# Side-chain edits in a nanobody designed against a bacterial nucleotidyltransferase domain-containing protein

The target is a bacterial nucleotidyltransferase domain-containing protein, possibly a single domain of it.

Target sequence: MIGNEKIKIIKKILVGAFSPYLIYIFGSAVKNRDRGESDIDIAILTDRRVDEYELFILSQKLADILKKEVDLIDLNKASTVFKIQIIKTGKLIYNSNNLKKMYFQMRTMKDYAILNEERQEVIDKIKSRGARI

Starting nanobody, numbered sequentially along the chain: QVQLVESGGGLVQAGGSLRLSCAASGSISSIRSMGWYRQAPGKERELVAAINRDGRTVYADSVKGRFTISRDNAKNTVYLQMNSLKPEDTAVYYCNFRGRLTPGGDPIFATYWGKGTPVTVSS

This is the structural model for those sequences.
């Protein structure tokens, strides 16, 4: 489990840099596997344009401060499948706007439902043609 | 112990090309990112390019379209292809590896820097 002091550092730095309204941690840092060298995976959601160069620089700064590998991800650019994983299994550590959080969740669930309908159409076409030779 | 060995630097005329390489030797269990930084005299060290374990790349604006970072995972080697070189690219170039050591033991997150390879671009 990631400690409260590290969470405070993460929030302070990310809010100052990107003005996110949501910050999640996810992956091994959320699970109860304390090896001391676990990576810290962080996802942010912001209205600000996020430059990948700035994101990389900040991830390296966080890694130096926290003494851990840090992945820092712009959730606006993530796949629908990844967004669903974050909503389901991630730990929300910062939320400055409940309405925007609700819209993010609703939009992601809608997009995921559409994705599943497309997959079902492909599956149905495979079944209707007979899958065996 | 991990050591980084840089090569490919030197003197080149403006408009020319160089290819830097950096090989990691020693026991590395995993690599999270590799990159190139540079430092010109009297200036701060700056990130030039980086490549993450997923293969995603980032570049400084000053080198986009001219420099290409790549990696060879089998050799634990990172490359920087520098094309259309300008006098402003003159600097000492440092490779950087971030990863974990000691497979099967207590994994240690570590950051490694090369000693630097000078690049001079003459007008």
């Amino acid at each position: 489990m990631i400690g409260n002091e590290k969470i405070k550092i993460i929030k302070k730095i990310l809010v100052g840099a990107f003005s996110p309204y949501l910050i999640y941690i996810f992956g091994s840092a959320v699970k109860n596997r304390d090896r001391g060298e676990s990576d810290i995976d962080i996802a942010i959601l912001t209205d600000r344009r996020v430059d990948e160069y700035e994101l990389f620089i900040l991830s390296q700064k966080l890694a130096d401060i926290l003494k851990k590998e840090v992945d820092l991800i712009d959730l606006n650019k993530a796949s629908t499948v990844f967004k669903i994983q974050i909503i389901k299994t991630g730990k929300l550590i910062y939320n400055s706007n409940n309405l925007k959080k609700m819209y993010f969740q609703m939009r992601t669930m809608k997009d995921y439902a559409i994705l599943n309908e497309e997959r079902q159409e492909v599956i149905d076409k495979i079944k209707s043609r007979g899958a065996r030779i | 112990q991990v050591q980084l060995v840089e090569s490919g630097g030197g003197l080149v005329q403006a408009g020319g090309s160089l290819r830097l390489s950096c090989a990691a030797s020693g026991s590395i269990s995993s690599i999270r990112s590799m990159g190139w930084y540079r430092q010109a005299p009297g200036k701060e060290r700056e990130l030039v390019a980086a490549i993450n374990r997923d293969g995603r790349t980032v570049y400084a604006d000053s080198v986009k379209g001219r420099f290409t970072i790549s990696r060879d995972n089998a050799k634990n080697t990172v490359y920087l292809q520098m094309n259309s070189l300008k006098p402003e690219d003159t600097a000492v170039y440092y490779c950087n590896f971030r990863g974990r050591l000691t497979p099967g033991g207590d994994p240690i997150f570590a950051t490694y820097w090369g000693k630097g390879t000078p690049v001079t671009v003459s007008s």

All structures and binding effects described here are computed, and none is measured experimentally.

(1) The first mutant carries Asn52Gln in CDR2 of the nanobody, where the original asparagine only grazes target Phe56. It comes out ahead of the starting design in the prediction and becomes the template, the best design so far, on which further edits are made and against which they are judged. Gln52 packs against Phe56, probably because its extra methylene brings it within reach of the ring. Elsewhere, binder Arg32 loses a salt bridge to target Asp71.

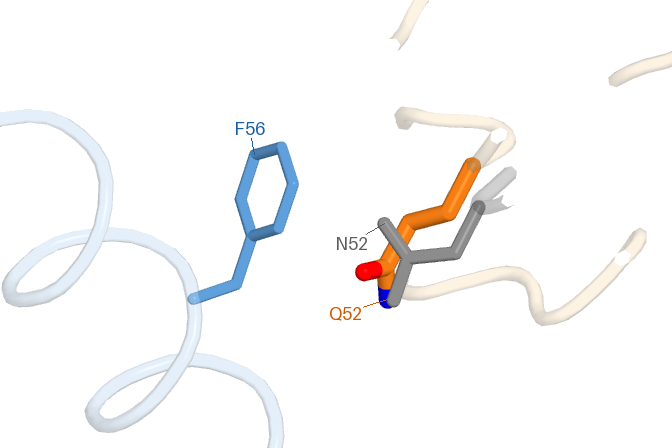
Asn52Gln beside target Phe56, with the old side chain in gray, the new one in orange and the target in blue. In every panel, a dashed line is a polar contact in that particular model; a bond that most other predictions lack is treated as absent in the text.

(2) Arg98Met replaces a CDR3 arginine that lies against target Gln60 and forms a salt bridge with target Asp64. Predicted binding is stronger, and the edit joins the template. Met98 gives up the salt bridge but keeps the Gln60 contact, while binder Arg32 gains a hydrogen bond to target Ser59. A flexible, nonpolar chain may fit this helix surface better than a longer, charged one.

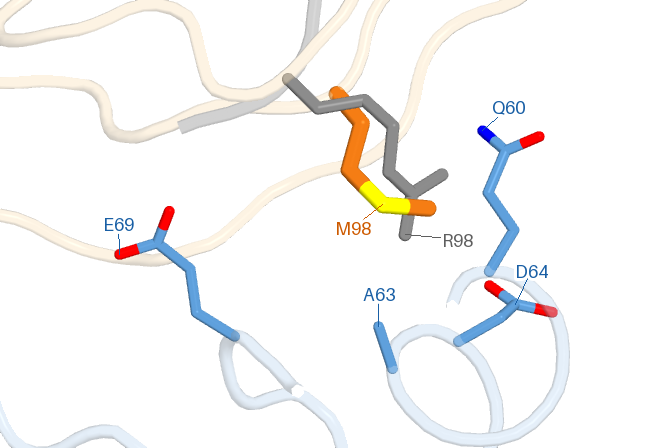
Arg98Met with target Gln60, Ala63, Asp64 and Glu69.

(3) Arg100Lys alters a CDR3 residue that rests on target Glu37 and pairs with target Asp39. The score is essentially unchanged, and the template keeps arginine. Lys100 preserves the Asp39 salt bridge and packs against target Glu69 instead of Glu37, suggesting that either positive side chain can serve these acidic loops.

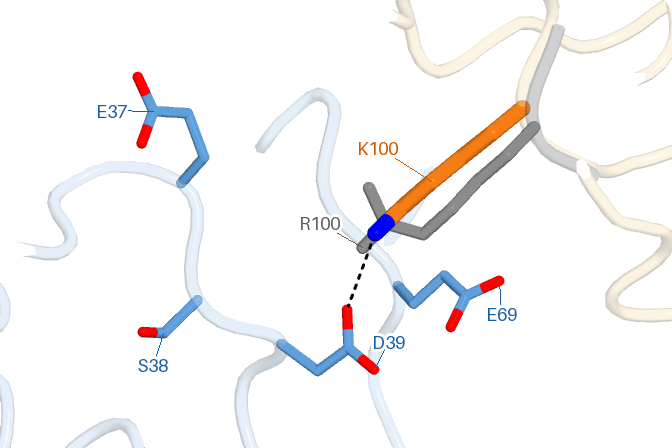
Arg100Lys with target Glu37, Ser38, Asp39 and Glu69.

(4) Tyr59Phe removes the hydroxyl from a CDR2 residue in marginal contact with target Tyr53. The edit is predicted to be harmful and is dropped. Phe59 makes the same faint contact, so the interface contacts do not explain the loss.

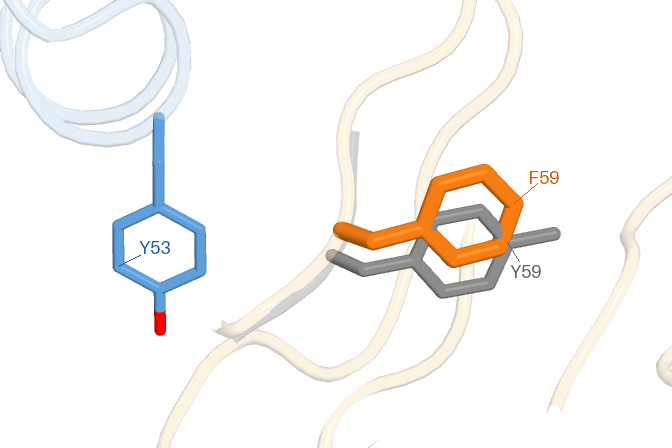
Tyr59Phe near target Tyr53.

(5) Ala50Trp places an indole in CDR2 where a methyl group sits against target Phe56. This mutant comes out far behind in the prediction, and Ala50 stays. The model cannot place the mutant reliably on the target, so its contacts are unknown. A plausible cause is that there is too little room for tryptophan beside Phe56.

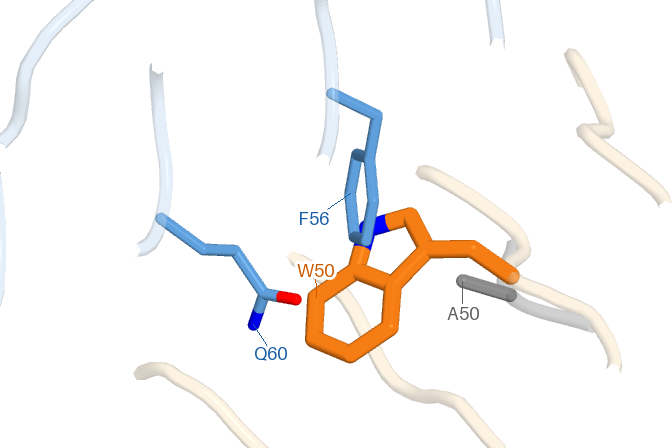
Ala50Trp laid onto the template's pose, with target Phe56 and Gln60.

(6) Gln52Asn restores the starting residue in place of the glutamine packed against target Phe56. Predicted binding is weaker, so glutamine is retained. Asn52 has no consistent contact with the target, which supports the inference that side-chain reach matters here, now with binder Met98 present as well.

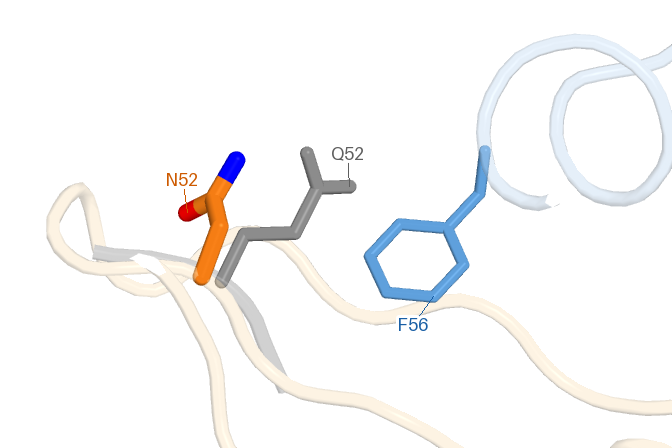
Gln52Asn next to target Phe56.

(7) Met98Tyr puts an aromatic ring where methionine contacts target Gln60. The mutant is markedly inferior by the score and is discarded. Tyr98 packs against target Ala63 instead. Binder Arg32 regains its salt bridge to target Asp71 but loses hydrogen bonds to target Ser59 and the Val70 backbone, and binder Arg53 loses a salt bridge to target Glu69. The bulky, rigid ring seems to disturb the surrounding polar network.

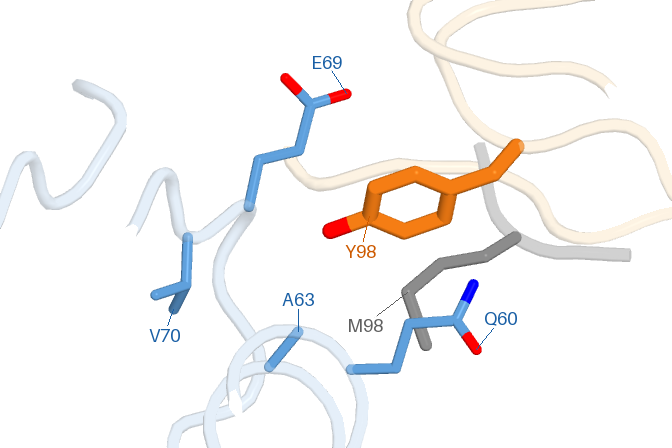
Met98Tyr among target Gln60, Ala63, Glu69 and Val70.

(8) Phe109Tyr adds a hydroxyl to the CDR3 ring that lies across target Ala63, Lys67, Lys68 and Glu69. It comes out behind the template in the prediction and is not kept. Tyr109 holds the three loop residues but loses Ala63, perhaps because a polar tip is poorly suited to that residue's methyl group.

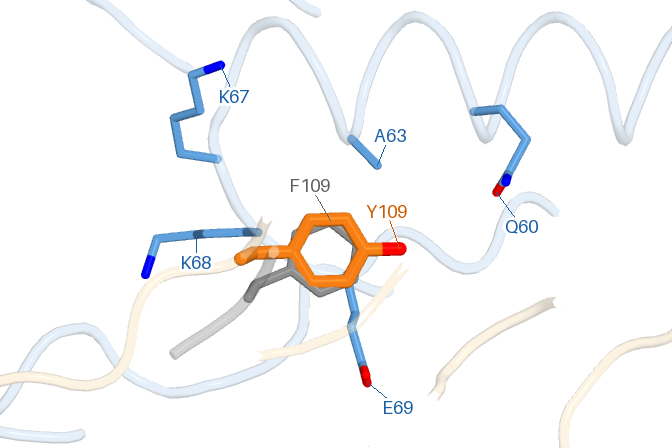
Phe109Tyr with target Gln60, Ala63, Lys67, Lys68 and Glu69.

(9) Tyr59Lys introduces a positive charge where the binder's tyrosine just brushes target Tyr53. The edit is predicted to be harmless but offers no gain, and the template is unchanged. Lys59 is likewise at the fringe of Tyr53. Since lysine is tolerated and phenylalanine is not, the position may prefer a polar end group, although no target contact shows why.

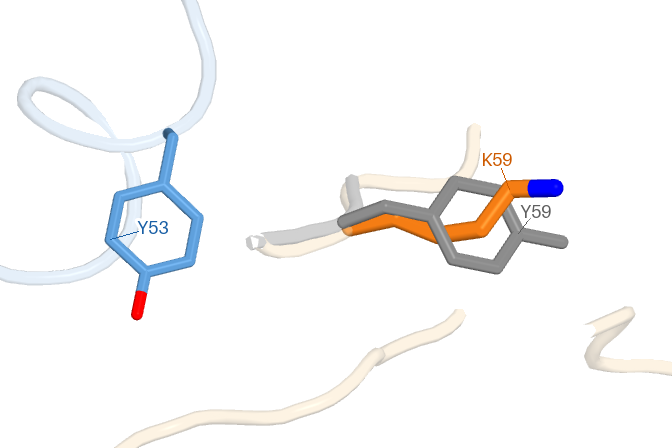
Tyr59Lys near target Tyr53.

(10) Phe109Val substitutes a small, branched side chain for the ring that spans target Ala63 and the Lys67 to Glu69 loop. Predicted binding weakens, and Phe109 remains. Val109 still meets the loop but not Ala63, and binder Arg32 gains a salt bridge to target Asp71. Nonpolar character alone appears insufficient without the length to reach the helix.

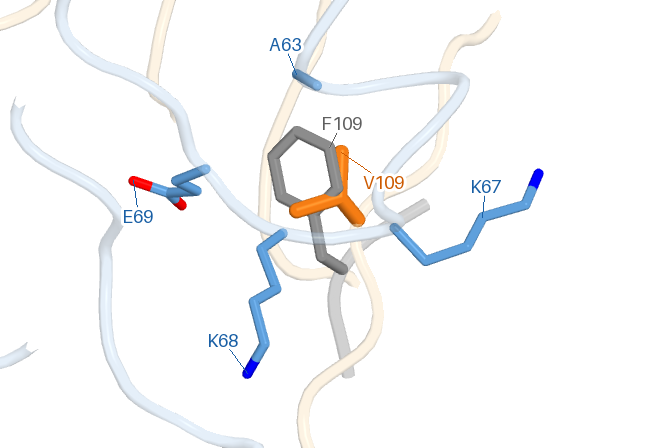
Phe109Val with target Ala63, Lys67, Lys68 and Glu69.

(11) Gln52Trp exchanges the glutamine resting on target Phe56 for a large aromatic residue. By the score this mutant is inferior, and it is set aside. Trp52 also packs against Phe56, so no lost contact accounts for the result. Glutamine may be near the preferred size, with asparagine too short and tryptophan too bulky.

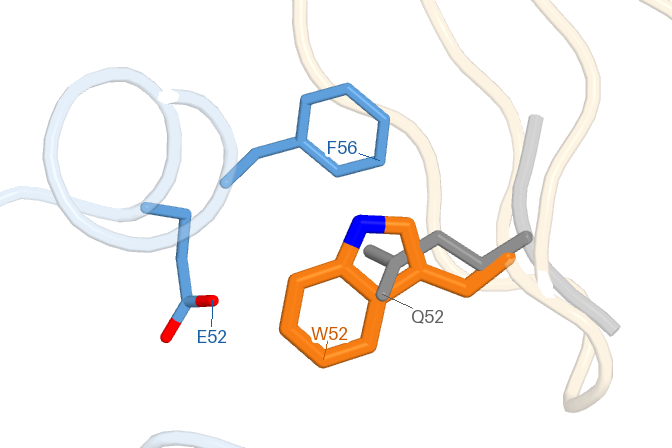
Gln52Trp with target Glu52 and Phe56.

(12) Met98Leu swaps the methionine on target Gln60 for a nonpolar residue of similar volume. Predicted binding is much weaker, and the template keeps methionine. Leu98 still touches Gln60, leaving the drop unexplained by contacts. Together with the tyrosine result, it suggests that the site needs a slender, flexible chain that branched or ring-shaped residues cannot mimic.

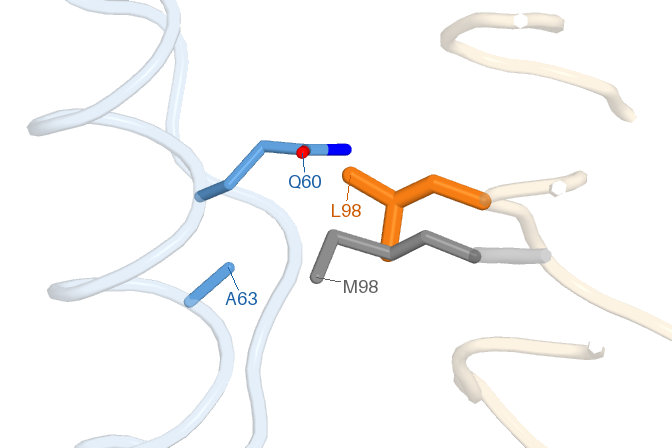
Met98Leu beside target Gln60 and Ala63.

(13) Ala50Ser adds a hydroxyl to the methyl group facing target Phe56. The edit is predicted to be very harmful and is rejected. Ser50 remains against Phe56, so the penalty may come from burying a polar group without a hydrogen-bond partner. Given the tryptophan result, this position seems to require a side chain that is both small and nonpolar.

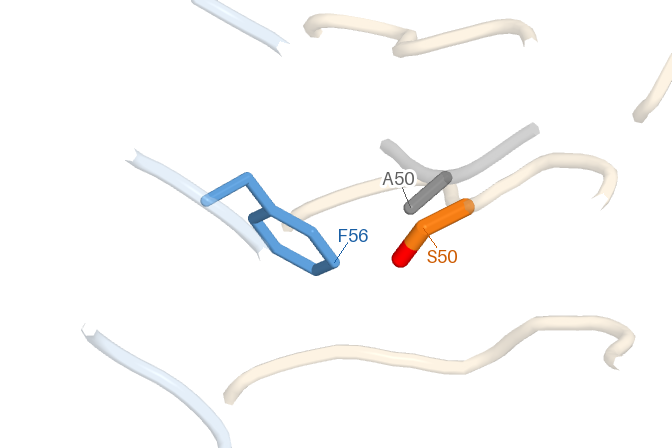
Ala50Ser next to target Phe56.

(14) Phe109Asn puts a short amide in place of the ring covering target Ala63, Lys67, Lys68 and Glu69. The mutant falls far behind in the prediction and is not carried forward. Asn109 retains only Lys68, and binder Arg32 loses its hydrogen bond to target Ser59. Although the loop is charged, it probably offers this position the hydrocarbon parts of its side chains, which a small polar residue covers poorly.

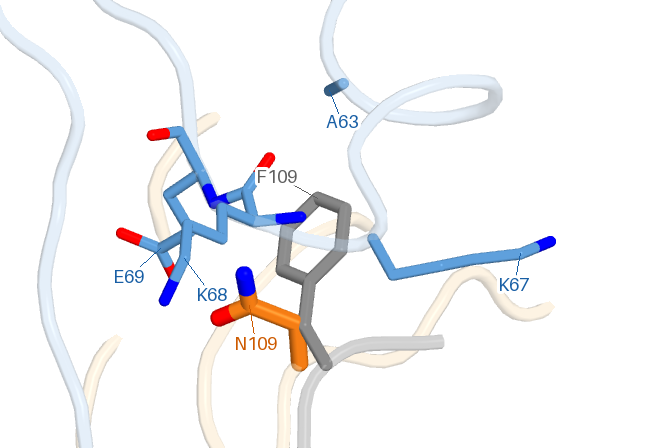
Phe109Asn with target Ala63, Lys67, Lys68 and Glu69.

(15) Arg32Tyr changes a CDR1 arginine that lies against target Glu69 and hydrogen-bonds to target Ser59 and the Val70 backbone. The mutant is superior by the score and becomes the template. Tyr32 loses the Ser59 bond, keeps the Glu69 contact and a bond to the Val70 backbone, and adds packing against target Ala63 and Val70. Binder Met98 also gains contact with target Asp64. The benefit probably comes from covering nonpolar surface while still satisfying the target's backbone.

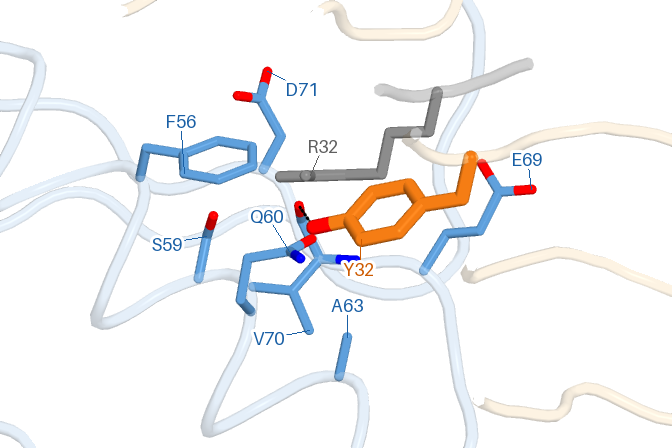
Arg32Tyr with target Phe56, Ser59, Gln60, Ala63, Glu69, Val70 and Asp71.

(16) Ser33Pro replaces a CDR1 serine that touches target Phe56 and hydrogen-bonds to target Gln60. Predicted binding is weaker than the template's, so serine stays. Pro33 keeps the Phe56 contact but loses the hydrogen bond, and neighbouring binder Tyr32 loses its packing against target Ala63 and Val70 along with its bond to the Val70 backbone. Proline lacks a hydroxyl, and its constrained backbone may also shift the loop.

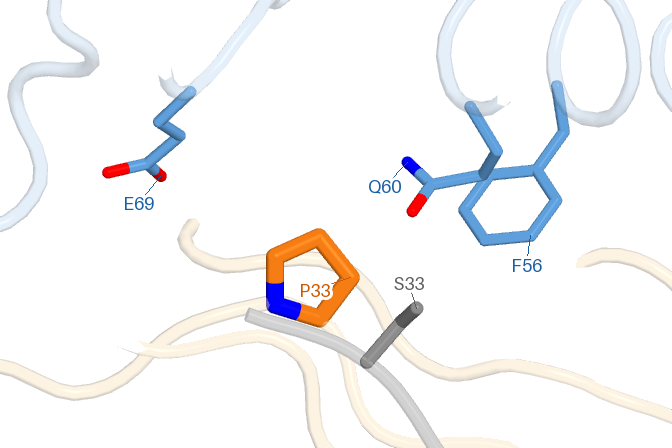
Ser33Pro with target Phe56, Gln60 and Glu69.

(17) Asp54Glu lengthens an acidic CDR2 residue that packs against target Arg35. The mutant comes out about level in the prediction, and the template retains aspartate. Glu54 only skims Arg35, and binder Met98 loses contact with target Ala63, suggesting that neither contact is decisive.

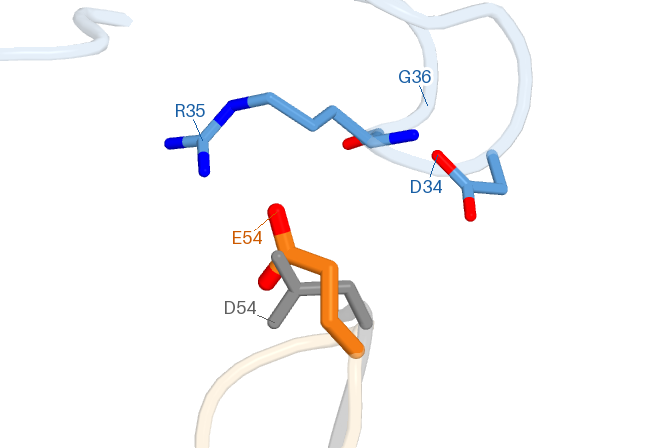
Asp54Glu with target Asp34, Arg35 and Gly36.

The best design overall is Arg32Tyr+Asn52Gln+Arg98Met. It comes out far ahead of the starting nanobody in the prediction, and its interface is modelled with moderate confidence.

Final sequence: QVQLVESGGGLVQAGGSLRLSCAASGSISSIYSMGWYRQAPGKERELVAAIQRDGRTVYADSVKGRFTISRDNAKNTVYLQMNSLKPEDTAVYYCNFMGRLTPGGDPIFATYWGKGTPVTVSS

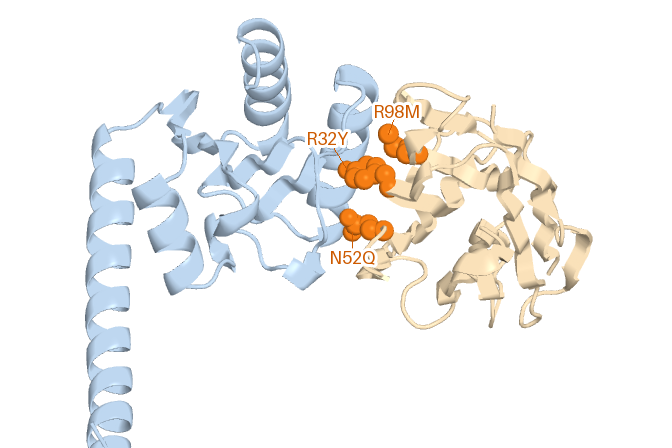
The final complex, with the target in pale blue, the nanobody in pale orange and the side chains from Arg32Tyr+Asn52Gln+Arg98Met as orange spheres.

The predictions favor a binder that fits closely along the target's helical surface from Tyr53 to Asp64 and extends onto the adjoining Lys67 to Val70 segment. Target Phe56 is surrounded by binder Ser33, Leu47, Ala50, Gln52 and Val58. Here the preference is for a small nonpolar residue at binder position 50, a chain of glutamine's reach at 52, and a serine at 33 that can hydrogen-bond to target Gln60. Further along, the predictions favor flexible, unbranched methionine at binder position 98, phenylalanine at 109 to bridge target Ala63 and the loop, and tyrosine at 32 to combine packing with a bond to the target's Val70 backbone.

Toward the edges, binder position 100 accepts arginine or lysine opposite target Asp39, position 54 accepts either acidic residue, and position 59 accepts tyrosine or lysine. Framework residues Leu47 and Ala60 contact target Tyr53, while binder Arg53, Arg56 and Thr111 make polar contacts with target Glu69, Asp71 and Asp64, respectively, although no mutant tests their contributions.

The predictions most strongly disfavor bulk or polarity at binder position 50, leucine or tyrosine at 98, and a short polar residue at 109. They also disfavor tyrosine or valine at 109, asparagine or tryptophan at 52, proline at 33 and phenylalanine at 59. Despite the many acidic residues at this site, they prefer well-fitted neutral side chains to arginine at binder positions 32 and 98.